# Mutating a nanobody against a GntR regulatory protein

The target was regulatory protein GntR HTH from Desulfovibrionaceae.

Target sequence: MSKKEQALKQLGQIIMDLELKAGDRLPSERKLATKLGVSRNTLHGILHSLEARGLLKIRPGSGCYLRVRISGLQDNPLDITLSPEKVVADQLEAAYMLLPMVAEHAASHIGERQLDELKRCSVDISRSIFQKSPELVWNESLTYFRLMAMGTGNDFLVRTVEQICSCDMAAYDIFFTLEREEREAIFADHIKLLHALRARDEEWAKAITENFFLRMCSILEERENITMTDVVYRALRERAEQNGGEDA

Starting nanobody, numbered sequentially along the chain: QVQLQESGGGLVQPGGSLRLSCAASGFTFLIQAVGWFRQAPGKEREFVAASNSKDGSTNYADSVKGRFTISTDNAKNTVYLQMNSLNSGDTAVYYCAADWTYVKYPDYAEFYSYWGQGTQVTVSS

Co-folded model of the target and the binder:
């Protein structure tokens, strides 16, 4: 277990032992660094990582505040020691399971203004893919799915999509390593989804979104040797069985 | 990913027949739609035929209905285009296309994510 991983486990235990609640202030950075046996630079990195994940809020000059309720259901209540590969696999599983239903629902509800904005996002995605601007590609893809989710009229679905598609450096690395043909296939999925939403075709919107995330999973497994989750592998196997050995 | 390679093109006389093949490799078990497009010199690429494997439906351009037949052999990962009663208007480069999602509008080339390099068919006396 790395020094950072040990410090995260101990920090979670300190929060549990102190019975801190959402809104409560953590002990000072100096006290925490001493208690955890890490440098202040290491602790600073840990705290900013937890703030980026929404677990804490750092208020300069005032302190660091807990934003969420901590549960004793896990070995480490602040378990953010997941490898980048695990984070991406979990992210794609969640996207595969949930975003297709958001797309299905959006097909019935999305307005023409939002459809026009999705069209502009699709053009921007295409431009960013050719220019190898990974920050722009991911941000524009997030905007695309956020606009789609806004089309449902449900703020919790929008927040769910934002959480699943949060900015993560591992996700950006995918776009740096994609072949041109892979990038073009991904863009084609956005174009197809736009057409399905304009046509109010719920089933097609759902199917396109499922395949988009399965394509991302297959690319990552093939190119980055990332192990996907059981849900993803079952979906891939079911499609293999549907396509296997029937025609004469 | 998916790679497609066409074969079976060539020179044929008017009224003749050809059978085009498209061999697929890679993640072919995910393919749910296949199609054929063609492009004559100086013209835009046009739809020829498509098949959605999920429901077995087929679609043809009006100019080829009754003369061309699309079929698939999933055991061999191969798509076929049987072309009968060929005329000079059928001279073109023929492209195989595929997608992981069934294609609701099979004549829209932008809905196919994977493409072959094409095979030349020439109909001349």

All structures and outcomes below were computed, and none was measured in an experiment.

1. S53T+W100D was predicted to stabilize the complex. The starting nanobody had no reliable binding pose, whereas the variant adopted one. In CDR3, D100 formed a hydrogen bond with target N211 and a salt bridge with target R215, while T53 in CDR2 made no consistent contact. A carboxylate suits these polar, basic partners, so D100 was the likelier contributor, although it was not tested alone. The variant became the baseline.

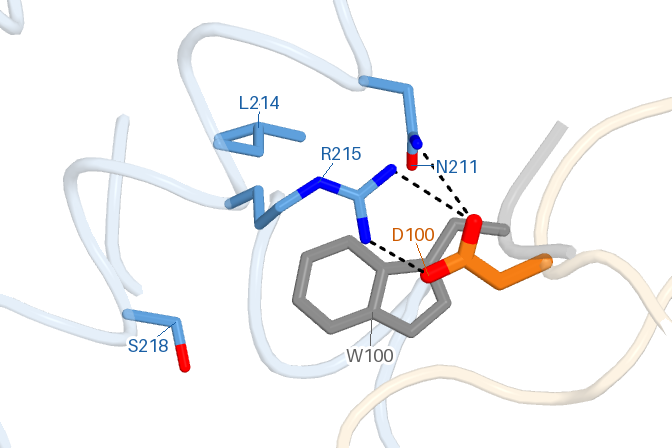
W100D beside target N211, L214, R215 and S218, with the old side chain in gray, the new one in orange and target residues in blue. Dashes in these pictures mark polar contacts in a single prediction; the text follows the consensus of the predictions, so the two can differ.

2. Y105S+F111W was predicted to destabilize the complex severely, leaving no dependable pose. In the baseline, both CDR3 rings lay against target W204, and F111 also contacted target I191, K192 and H195. Serine cannot replace an aromatic face, and tryptophan may have been too large for the space around F111. Either could explain the loss, and both were discarded.

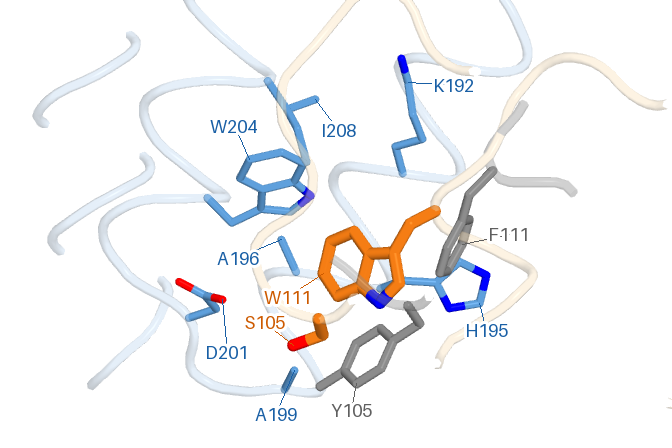
F111W and Y105S with target K192, H195, A196, A199, D201, W204 and I208.

3. Y102E+S113G, both in CDR3, gave a predicted gain in stability. Residue 102 only grazed target W204, whether tyrosine or glutamate. S113 had rested on target A185, whereas G113 lightly brushed target E181, E184, A185 and A188. Binder Y114 gained contact with A185, and binder L30 lost its contact with target A240. Removing the serine side chain may have let the loop settle along the target helix, but the contacts gave no clear explanation. Both mutations entered the baseline.

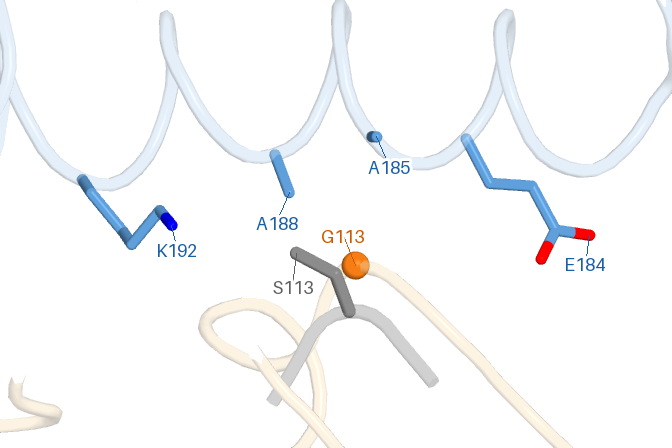
S113G with target E184, A185, A188 and K192.

4. For D100G+E110L, the prediction was strong destabilization, and the pose became uncertain. Glycine removed the groups through which D100 had bonded to target N211 and R215. E110, also in CDR3, had leaned on target I191. Leucine might seem a good partner for isoleucine, but it is branched and lacks glutamate's water-friendly tip. The two effects could not be separated, and the baseline was retained.

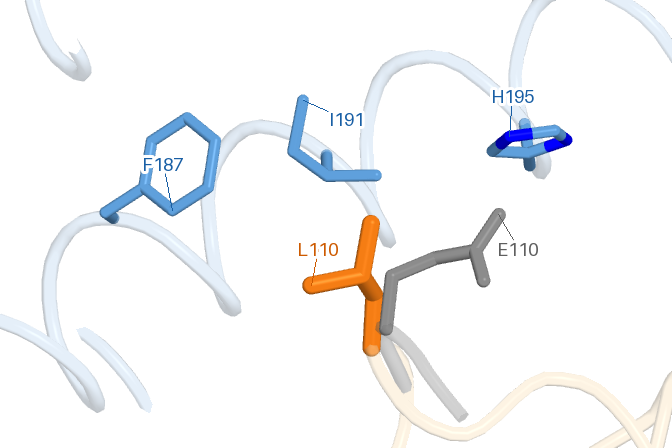
E110L near target F187, I191 and H195.

5. D100G+V103I+E110L was likewise predicted to destabilize the complex greatly. This step repeated the previous pair and added a methyl group at V103, a CDR3 residue with no persistent target contact. No reliable pose emerged, so the larger side chain did not make up for the changes opposite target N211, R215 and I191. The baseline stood.

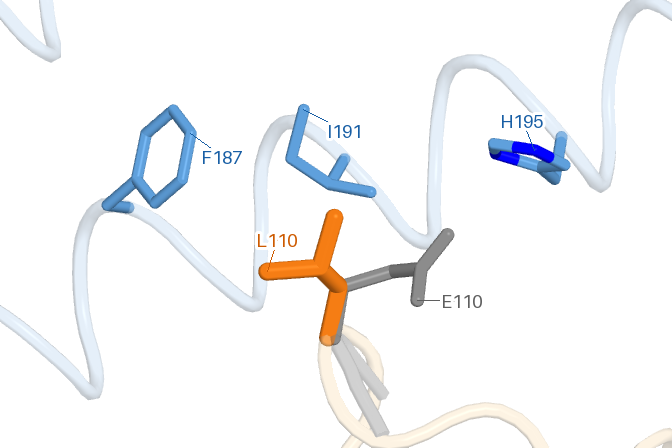
E110L in the triple mutant, with target F187, I191 and H195.

6. F29Y+D100G+T101V was predicted to stabilize the complex, and the pose shifted. In CDR1, F29 had contacted target N211, L214, R215, S218, L236 and R239. Y29 instead lay against target S218, L236 and A240, with a hydrogen bond to S218 and a backbone hydrogen bond to target N243. G100 gave up the aspartate's bonds and only skimmed target N211 and R239. V101 lost the threonine's hydrogen bond to target K192 but fitted against K192, A207, I208 and N211, a surface with enough aliphatic character to suit valine. Binder F27 gained target S218, I219 and E222, while binder L30, E110 and Y114 lost interactions with target R239, I191 and E181, respectively.

No single mutation could be credited, but the D100 salt bridge was dispensable in this setting, which cast more suspicion on E110L in steps 4 and 5. All three mutations passed into the baseline.

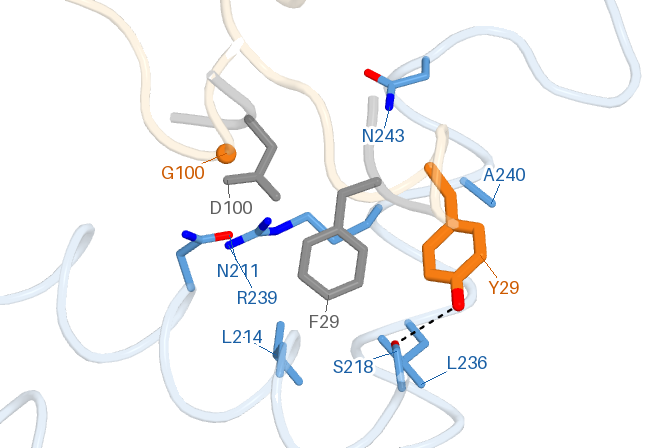
F29Y and D100G with target N211, L214, S218, L236, R239, A240 and N243.

7. A large predicted destabilization followed Q32A+K104M, with no credible pose remaining. Q32 in CDR1 had rested against target R239. K104 in CDR3 had lain along target W204 and formed a salt bridge with D201, in a target loop. Methionine keeps much of lysine's reach but none of its charge, so the missing ion pair was a plausible cause, alongside the shortening of Q32. Neither mutation was kept.

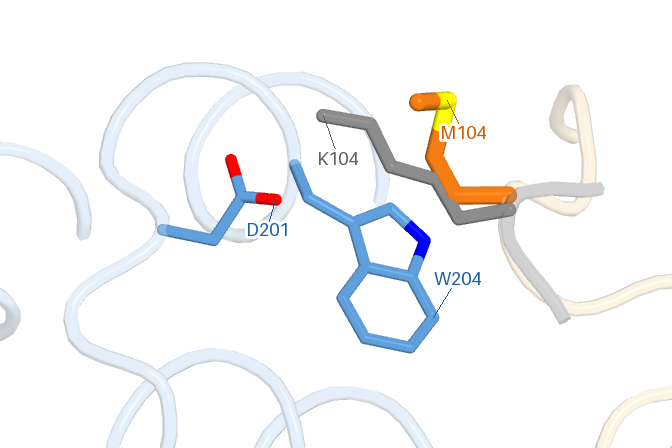
K104M, overlaid on the baseline pose, with target D201 and W204.

8. T53D+K104D was predicted to destabilize the complex sharply, and the nanobody again had no settled pose. In the baseline, T53 made a hydrogen bond to target N243. Aspartate at 104 would face target D201 with a like charge and offer little chain to cover target W204. Together with step 7, this suggested a need for a long, positive side chain, although both tests included a second mutation. The baseline was unchanged.

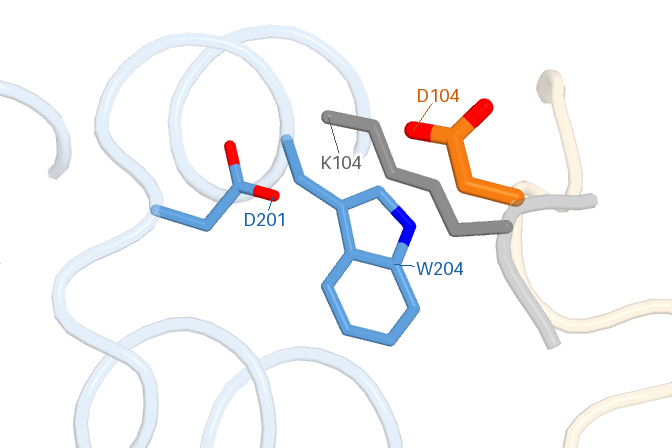
K104D, superimposed on the baseline pose, with target D201 and W204.

9. With Y29A+G113D, predicted stability fell steeply, although a pose survived. Of the tyrosine's partners, A29 retained only target A240, losing S218, L236 and N243. D113 formed salt bridges with target K192 and R215 but also came close to the negative target D189. Binder L30 gained target L214, while binder F27 and K54 lost target I219 and Q242, respectively. The new ion pairs apparently could not offset the missing ring, the nearby repulsion, or both. The variant was dropped.

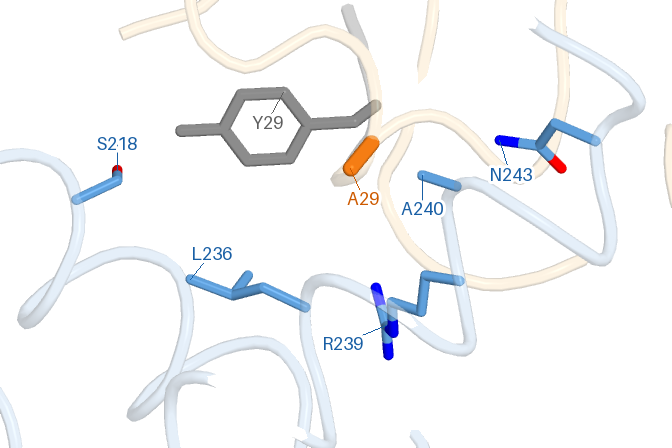
Y29A with target S218, L236, R239, A240 and N243.

10. Y29S+G100F was also predicted to be highly destabilizing, and it yielded no trustworthy pose. Serine kept a hydroxyl but lacked the ring that had carried it to target S218 and covered target L236 and A240. Phenylalanine added bulk where G100 had just brushed target N211 and R239. Crowding there was plausible, since the poorly posed starting design also had a large ring at 100. The baseline remained.

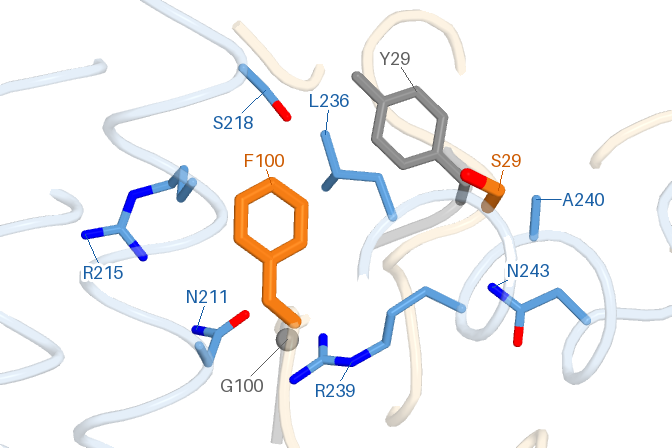
Y29S and G100F, placed on the baseline pose, with target N211, R215, S218, L236, R239, A240 and N243.

11. The prediction for L30F+E110L was a major loss of stability, with no well-defined pose. L30 in CDR1 had nestled against target R215, where a rigid ring may not have fitted. E110 made only glancing contact with target A188 and I191, so its contacts did not explain why variants carrying E110L kept faring badly. Both mutations were set aside.

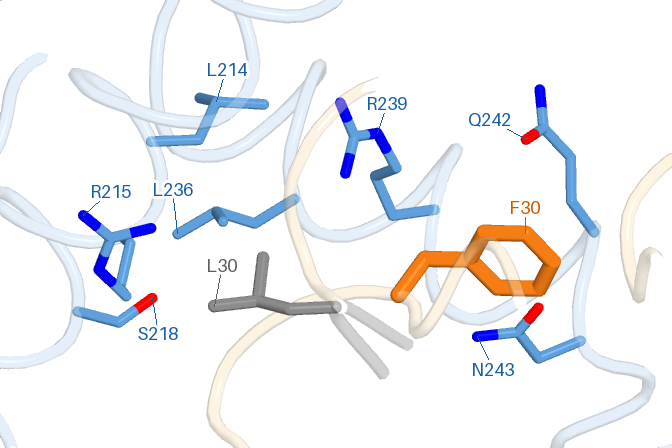
L30F, laid over the baseline pose, with target L214, R215, S218, L236, R239, Q242 and N243.

12. Y29R+E102Y was predicted to destabilize the complex, though less drastically. R29 lost the tyrosine's hydrogen bonds and close packing, and merely grazed target E221, L236, R239 and N243. The restored Y102 sat more firmly on target W204 than glutamate had, but binder F27 lost target I219 and binder T53 lost its bond to N243. A flexible, charged chain seemed a poor substitute for the ring at 29, and the baseline was kept.

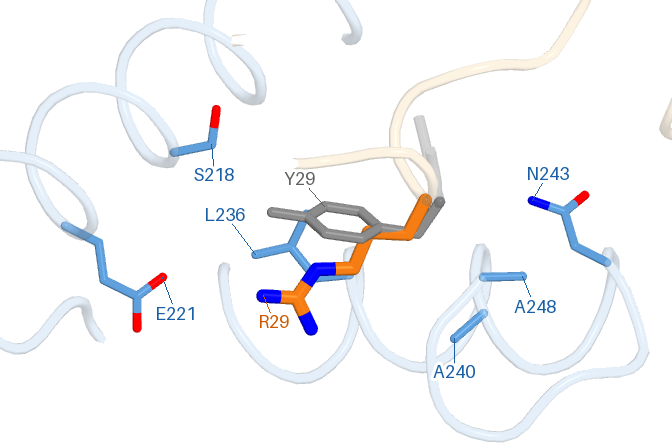
Y29R with target S218, E221, L236, A240, N243 and A248.

13. Y105H+E110L+G113M brought a severe predicted destabilization and no reliable pose. Histidine offered target W204 a smaller, more polar ring than Y105. Methionine added a long side chain where G113 passed close to target A185 and A188, and leucine again replaced E110 near target I191. Each position had already featured in an unfavorable variant, so the cause could not be assigned. None of the three was adopted.

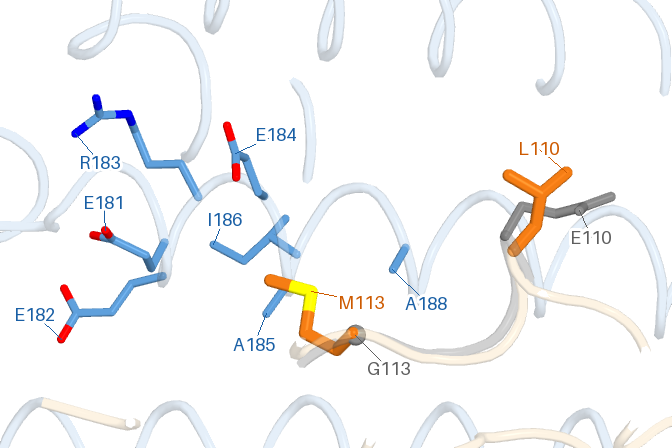
E110L and G113M, mapped onto the baseline pose, with target E181, E182, R183, E184, A185, I186 and A188.

14. T53L+Y112W was predicted to stabilize the complex. L53 exchanged the threonine's hydrogen bond to target N243 for a light touch, and W112 in CDR3 grazed target A188 just as tyrosine had. Binder Q32 and K54 lost their contacts with target R239 and Q242, respectively. These changes did not account for the gain, but they indicated that the T53 and Q32 contacts were not essential. The variant became the baseline.

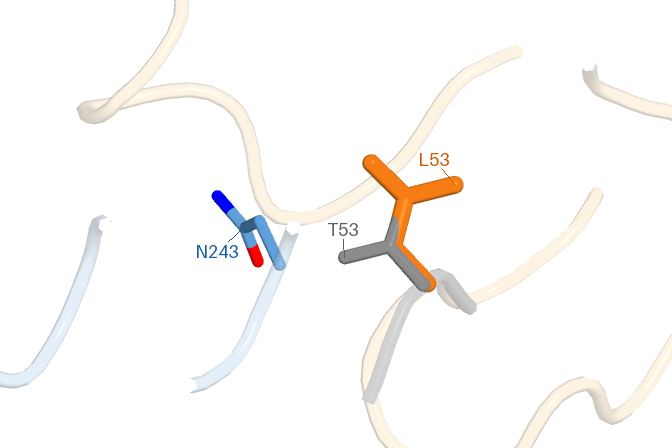
T53L beside target N243.

The best design was that of step 14, which carried F29Y+S53L+W100G+T101V+Y102E+Y112W+S113G relative to the start. It was predicted to form a far more stable complex, with a confidently modelled interface.

Final nanobody: QVQLQESGGGLVQPGGSLRLSCAASGFTYLIQAVGWFRQAPGKEREFVAASNLKDGSTNYADSVKGRFTISTDNAKNTVYLQMNSLNSGDTAVYYCAADGVEVKYPDYAEFWGYWGQGTQVTVSS

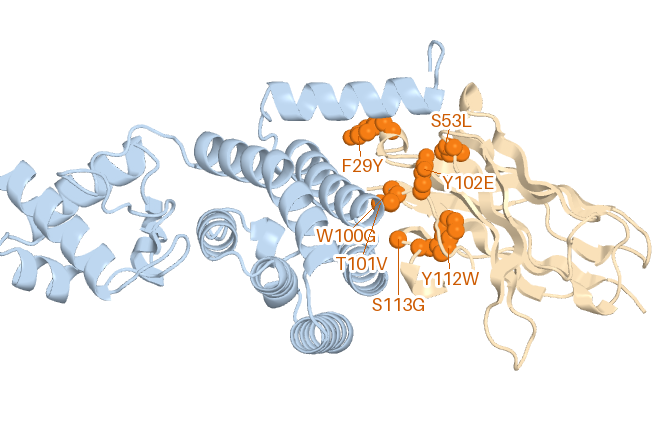
The whole final complex, with the target in pale blue, the binder in pale orange and side chains that differ from the start as orange spheres.

On this largely helical site, the predictions favored two groups of contacts. In CDR1, they favored a ring at 29, with tyrosine covering target L236 and A240 and hydrogen-bonding to target S218. Beside it, F27 lay on target S218, I219 and E222, and L30 on target R215. In CDR3, they favored aliphatic V101 against target A207, I208 and N211, positive K104 at target D201 and W204, and aromatic Y105 and F111 around W204, with F111 also reaching target I191, K192 and H195. Binder D99 added a salt bridge to K192, despite nearby target D189, and binder Y114 rested on R215.

The predictions also favored glycine at binder positions 100 and 113, and retention of E110. They disfavored variants with small or charged residues at 29, no positive charge at 104, serine or histidine at 105, larger side chains at 30, 111 or 113, a ring at 100, or leucine at 110. Because every step combined mutations, these preferences are inferences from recurring outcomes and modelled contacts.